Editing a minibinder against a Streptomyces ArsR-family protein

The starting design is a 63-residue helical minibinder that lays its first two helices against a largely helical surface of its target, a possible ArsR-family transcriptional regulator from Streptomyces.

Target: MTDDETVSRVLSALADPTRRRILDALVRQGSSTATVLAQELPVTRQAIVKHLGVLDRAGLVEVWRQGREARYRVVPGTMDATAAWMERTAAVWGSRLAAIRKISEAAERQATDHGR

Starting design: MSFFGLLFKKVAKRIGDREKAKATLSFYFREFYPDASDEILERFLDSILNGDDDEDSFERALA

Predicted starting complex, target first:
């Protein structure tokens, strides 16, 4: 899986507010289970499992068995790789930042970006 | 600290230059929070660029 595909999957996974709240809980707790997360969030356990699956496929969380439970935690390497990509994008766009902003502004006017 | 707070602080630290970091974070923030007001964006940027690793700074910016 290429770095661009991995980052795209990560950014898509982060677009959902419930998944962001799950990640916040995992960061705060270190690791957790779908059962515990369902007690803290206004979503069913089944929905939590589905969201954790998306996060796992994006490489944002890892899962392991602890007895009969599946436990999940944030993968620090994936966060670092995502930050590095975002920084490289800014560096590549350093000489093209004005051009990128013009493209983004035009796309917002054409309603594909979520502008103001 | 929230996940997005950790991620965006890492991005800002890697970039270094304040104006480049601000532009980059503004771009990505709008991708994830397209409905956020300019006031929320500025609070977010202040939290990331000026705040310490305070767990609540990012959450307050989104309130």

On binder helix 1, F3 sits among target L14, L23, V27, L60, V74 and M79. Binder L7 and V11 meet target A83 and M86, while binder K10 and R14 form salt bridges with target D80 and E87, respectively. From helix 2, binder Y28 rests on target W85 and M86, and binder F32 on target L11, L14 and A15.

All structures and binding effects here are computed estimates, untested by experiment. Each candidate carries edits to the parent sequence, the best binder so far.

1. Q: What happens with F4Y, R14F and F32V? A: The candidate comes out far behind in the prediction, with no reliable placement on the target. Phenylalanine cannot keep binder R14's salt bridge to target E87, and valine offers less nonpolar surface than binder F32, but the edits' effects cannot be separated.

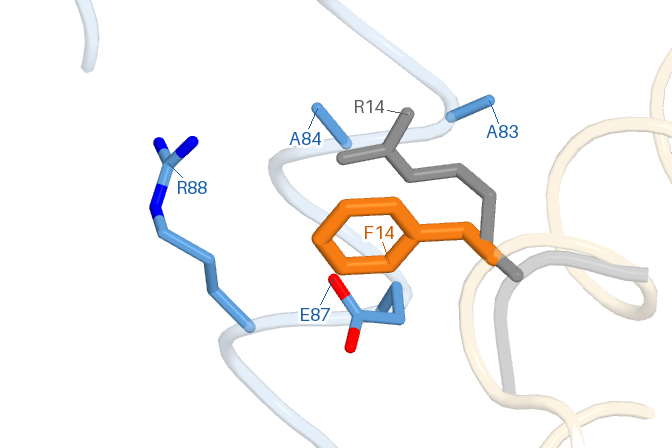
R14F overlaid on the parent's pose, with the old side chain gray, the new one orange and target A83, A84, E87 and R88 blue. Each close-up shows one of several predicted models, with close polar atoms joined by dashes; the text follows the consensus of the predictions, so the two can differ.

2. Q: How do F32L and R60P fare? A: They are expected to reduce affinity. The smaller leucine leaves target L11, L14 and A15 and only grazes target R20. Binder position 60 makes no lasting contact, but proline could disturb helix 4, so either edit may be responsible.

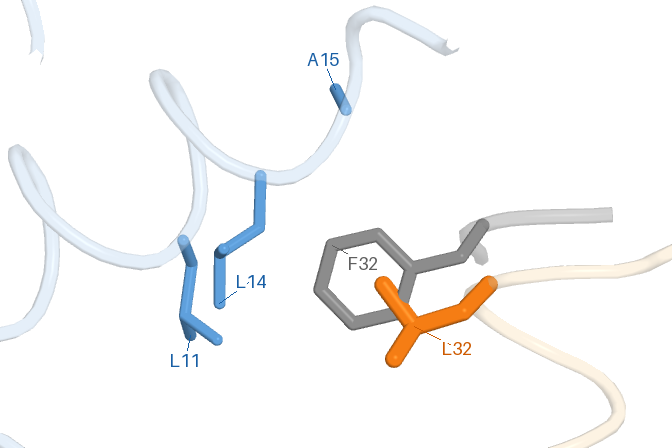
F32L beside target L11, L14 and A15.

3. Q: What about L7V, K10E and D38G? A: Predicted affinity falls sharply, and the binding arrangement becomes uncertain. Valine may not reach across target M79, T82, A83 and M86 as leucine does. Glutamate could repel target D80, the lysine's former partner, while glycine may loosen binder helix 3.

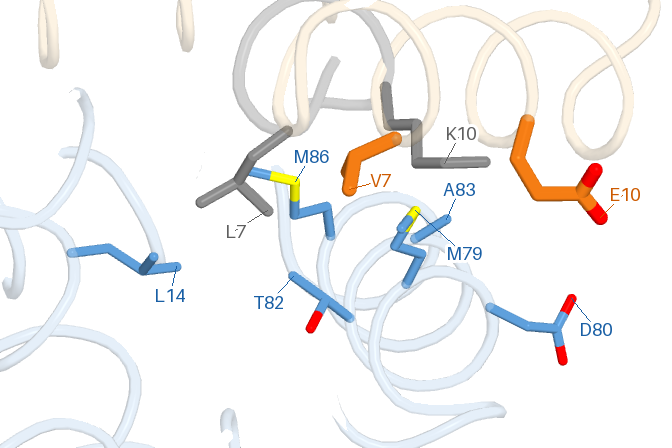
L7V and K10E with target M79, D80, T82, A83 and M86.

4. Q: Where do M1E and F4L leave the design? A: About level in the prediction, so the parent sequence stays. The glutamate only brushes the target. Binder L4 keeps contact with target R20 but not target L14, suggesting that a ring is dispensable here.

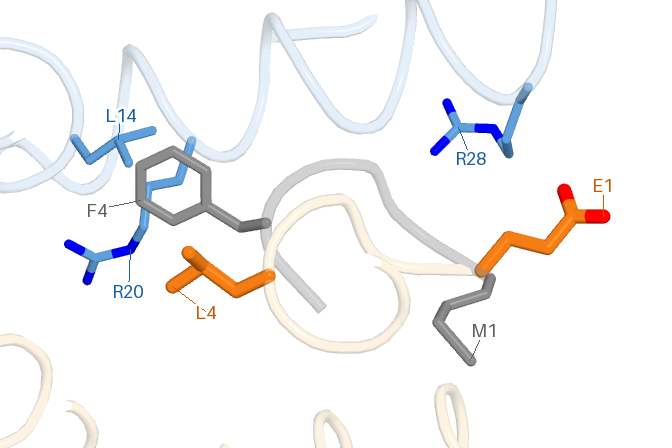
F4L and M1E near target L14, R20 and R28.

5. Q: What follows from M1I, L6D, F32W and E55D? A: This candidate comes out behind in the prediction. Tryptophan trades target A15 for M86 and adds a backbone hydrogen bond to target R20. Binder D6 loses target V27, and binder F3 loses target L60. A charge beside nonpolar target M79 may contribute to the setback.

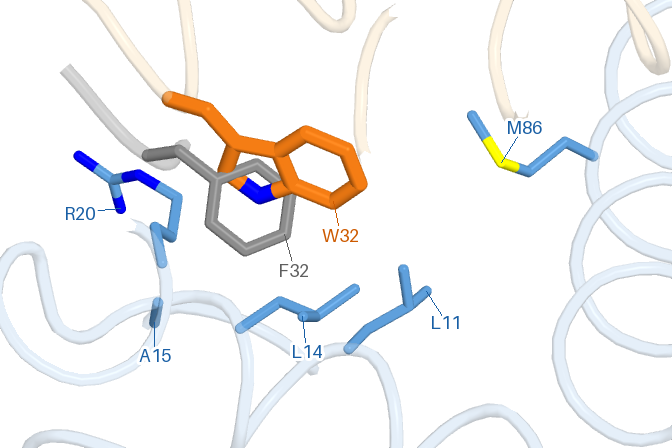
F32W among target L11, L14, A15, R20 and M86.

6. Q: How does the binder respond to F4Y, L7F and I15R? A: A large loss of affinity is expected. No dependable complex emerges, so the new contacts are unknown. A rigid ring at binder position 7 might crowd target M79, T82, A83 and M86, though the other edits could matter too.

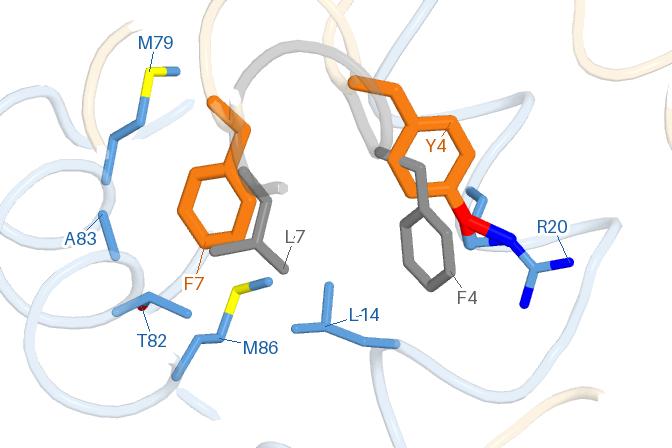
L7F and F4Y with target L14, R20, M79, T82, A83 and M86.

7. Q: What do F3M and R30S do? A: They put the candidate far behind in the prediction, without a trustworthy bound position. Binder F3 fills a broad hydrophobic pocket, whereas binder R30 has no regular target partner. Replacing the ring with slender, flexible methionine is therefore the likelier cause.

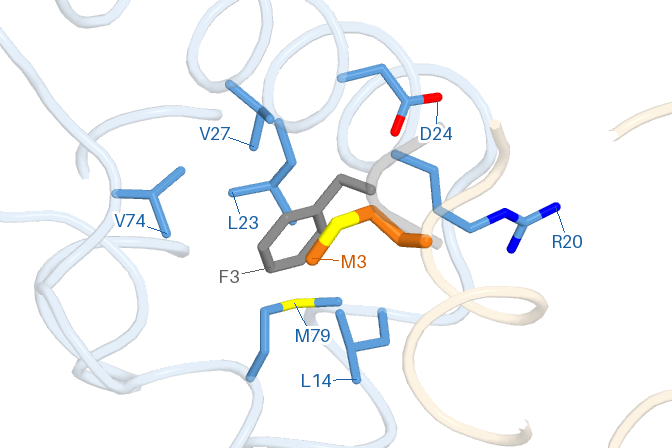
F3M amid target L14, L23, D24, V27, V74 and M79.

8. Q: And A23N, R30K, F32Y and D38E? A: Predicted affinity is essentially unchanged, and the edits are not kept. Of these positions, only 32 engages the target: tyrosine holds target L14 and meets R20 in place of L11 and A15. This patch appears to accept a ring bearing a hydroxyl.

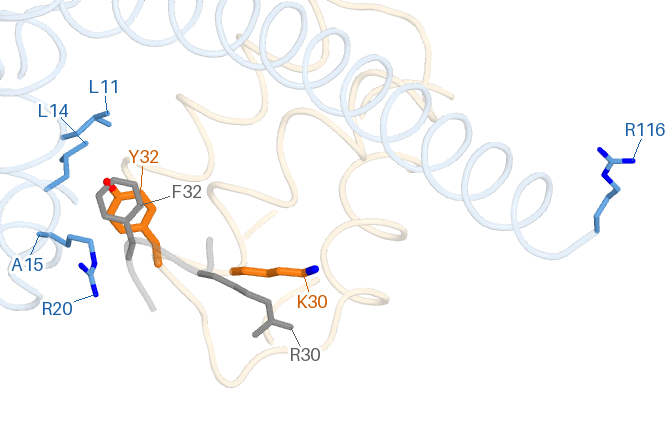
F32Y and R30K with target L11, L14, A15, R20 and R116.

9. Q: What comes of F4V, L6Q, K20R and L41M? A: The candidate comes out ahead in the prediction and becomes the parent sequence. Binder V4 retains only target R20, binder Q6 retains only target M79, and the other two edits lie outside the interface. Meanwhile binder K10 settles against target D80, and binder Y28 exchanges target W85 for L11 and hydrogen-bonds to the backbone of target M86. A small reseating may explain the gain, but no single edit can claim it.

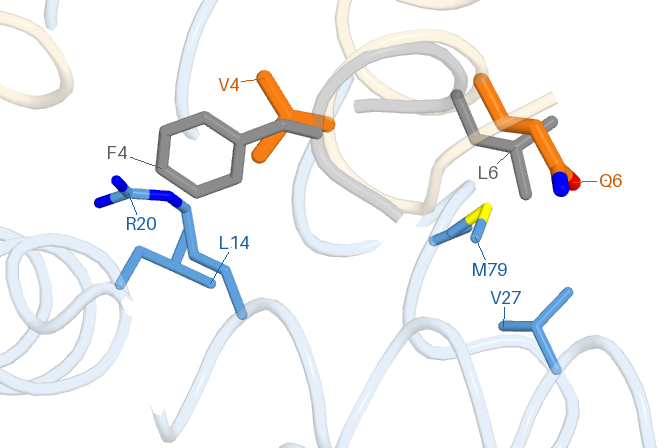
F4V and L6Q beside target L14, R20, V27 and M79.

10. Q: How do R14K, I15Y and T24W compare? A: They are expected to reduce affinity greatly, leaving no well-defined complex. Lysine keeps the charge but may not reach target E87 as arginine does. The two bulky rings could also crowd the target helix, where binder I15 meets target E87 and binder T24 meets target A90.

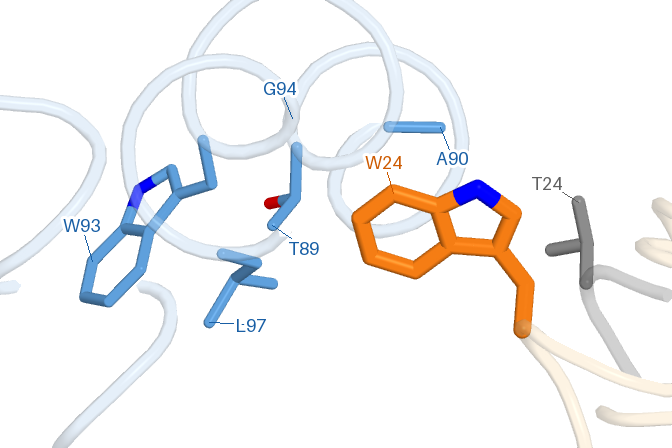
T24W near target T89, A90, W93, G94 and L97.

11. Q: What is the effect of Y28F, F32L and D56Y? A: Together they are expected to enhance affinity, and all are carried forward. Binder F28 keeps target L11 and M86 but loses the tyrosine's hydrogen bond. Binder L32 drops target L11, retaining target L14 and a backbone hydrogen bond to target R20, while binder Y56 has no stable contact. These contacts do not explain the gain. F32L also appears in candidate 2, so its company evidently matters.

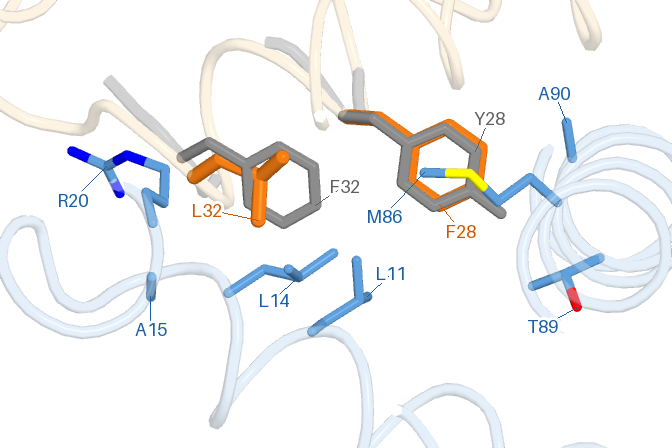
Y28F and F32L with target L11, L14, A15, R20 and M86.

12. Q: Where do S2L and R14Q land? A: Far behind in the prediction. Leucine gains contact with target D24 and V27, including a backbone hydrogen bond to D24. Neutral glutamine still touches target E87 but gives up the salt bridge and target A83 and A84, a loss that probably outweighs the additions.

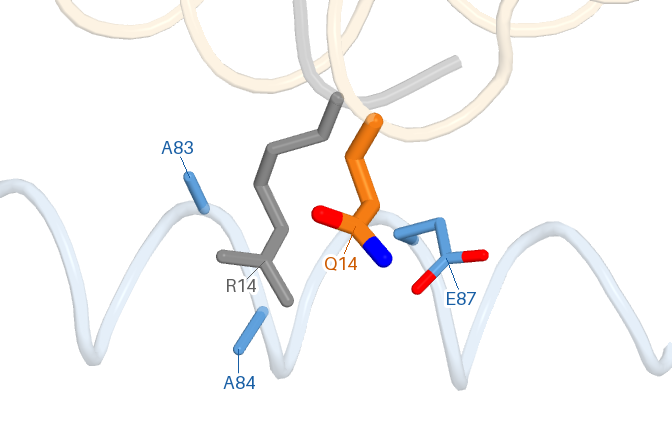
R14Q facing target A83, A84 and E87.

13. Q: What if the edits are S2V, R14T, F28I and E59V? A: Modelled affinity drops steeply. Threonine forfeits the salt bridge to target E87 and the contacts with target A83 and A84. Binder I28 loses target L11, and binder L7 loses target M86. New backbone hydrogen bonds from the binder's N-terminus to target D24 apparently cannot compensate.

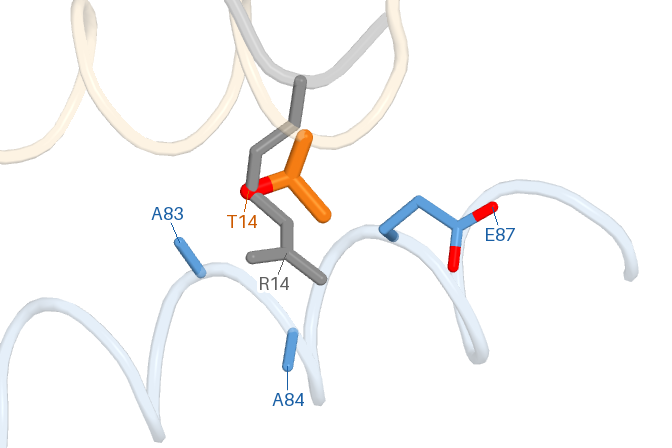
R14T alongside target A83, A84 and E87.

14. Q: How do K10R, R14I and L32R play out? A: The prediction places them far behind, with no convincing docked arrangement. Binder position 10 stays positive, but isoleucine cannot pair with target E87, and binder R32 would bring charge toward nonpolar target L14. Either mismatch could be costly.

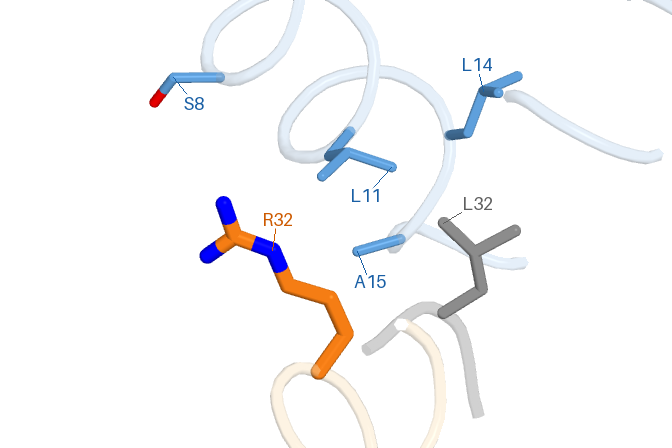
L32R overlaid on the parent's pose, near target S8, L11, L14 and A15.

15. Q: What do F27I and L32Q bring? A: They are expected to reduce affinity substantially. Binder I27 keeps target L97 and adds W93. Binder Q32 hydrogen-bonds to the backbone of target L11, but loses target L14 and the bond to target R20. A polar contact may be a poor substitute for nonpolar packing here, although F27I could share the blame.

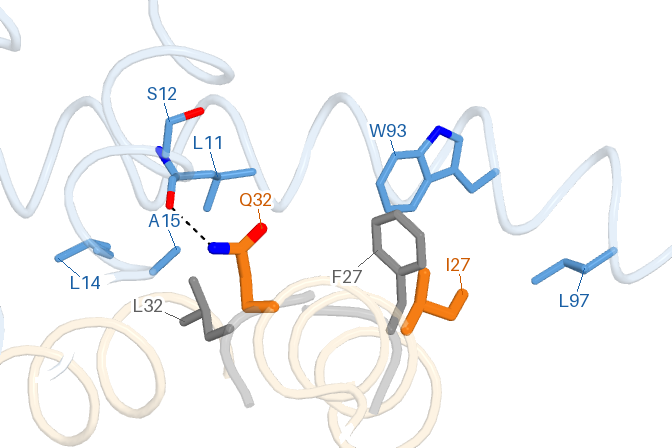
L32Q and F27I with target L11, L14, A15, W93 and L97.

16. Q: What about R14M, F27Y, F28H and L32F? A: This set comes out far behind in the prediction. Methionine covers target A83, A84 and E87 without a salt bridge, hinting that packing alone is insufficient. However, binder Y27 also leaves target L97, and binder H28 gives up target L11 while binder F32 picks it up, so the cause is not isolated.

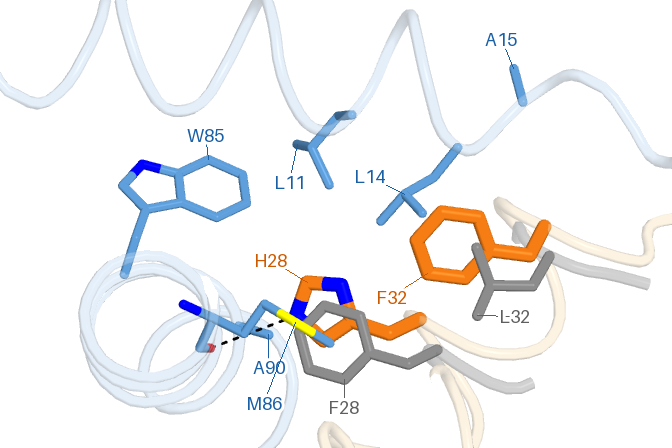
L32F and F28H among target L11, L14, A15, W85 and M86.

17. Q: How does the design fare with F3Y and E59S? A: It comes out ahead in the prediction and becomes the parent sequence. Tyrosine preserves the ring's pocket contacts and the backbone hydrogen bond to target D24, and reaches target V27 and L60, which the previous parent misses. Fuller occupation of the pocket is a plausible reason, though E59S, outside the interface, may contribute.

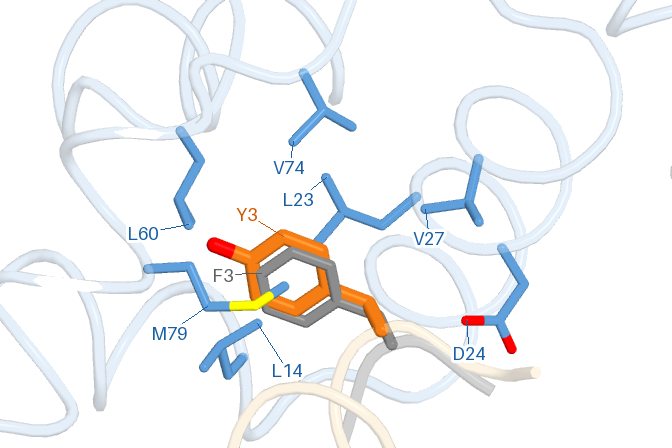
F3Y amid target L14, L23, D24, V27, L60, V74 and M79.

18. Q: What results from R14H and L32A? A: Affinity is expected to fall markedly, so the parent sequence stands. Histidine, shorter and mostly neutral, loses the salt bridge to target E87 along with target A83 and A84. Alanine keeps the backbone hydrogen bond to target R20 but no longer reaches target L14 and A15. Both losses probably count.

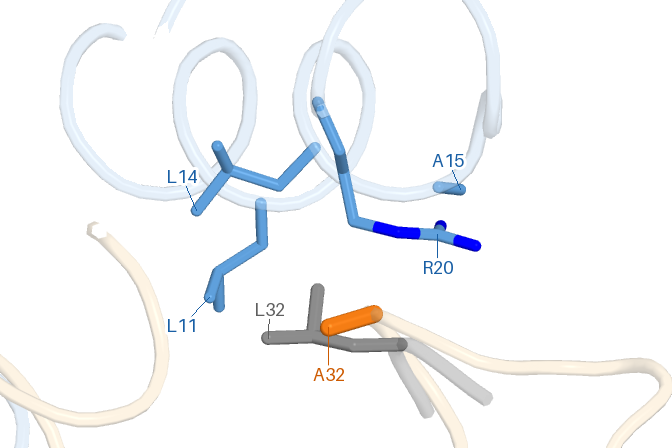
L32A beside target L11, L14, A15 and R20.

Candidate 17 is the best design overall, far ahead of the start in the prediction and with a confidently modelled interface. It carries F3Y, F4V, L6Q, K20R, Y28F, F32L, L41M, D56Y and E59S.

Final design: MSYVGQLFKKVAKRIGDRERAKATLSFFFRELYPDASDEIMERFLDSILNGDDDEYSFSRALA

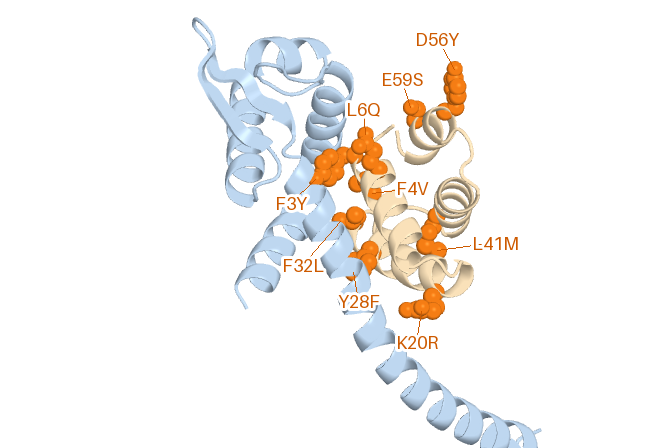
The final complex, with the target pale blue, the binder pale orange and side chains that differ from the start as orange spheres.

What does this target want from a binder? Because every candidate combines edits, the answer is an inference. On binder helix 1, the predictions favor an aromatic residue at position 3, tyrosine in the best design, for the pocket around target L14, L23, V74 and M79. They favor leucine at 7 against target M79 and M86, and lysine at 10 opposite target D80. The most consistent preference is arginine at 14, which lies across target A83 and A84 and pairs with E87: every candidate replacing it falls far behind, even with lysine.

On binder helix 2, the predictions favor phenylalanine or tyrosine at 28 against target M86, and leucine or a six-membered aromatic ring at 32 against target L14. Binder positions 4 and 6 appear more forgiving, accepting valine and glutamine, although both candidates with F4Y trail badly. The predictions argue against combinations that put an acid opposite target D80, add bulk at binder positions 7, 15 or 24, or make position 32 small or strongly polar. Extra contacts at the binder's N-terminus do not appear to repay losses at the main anchors.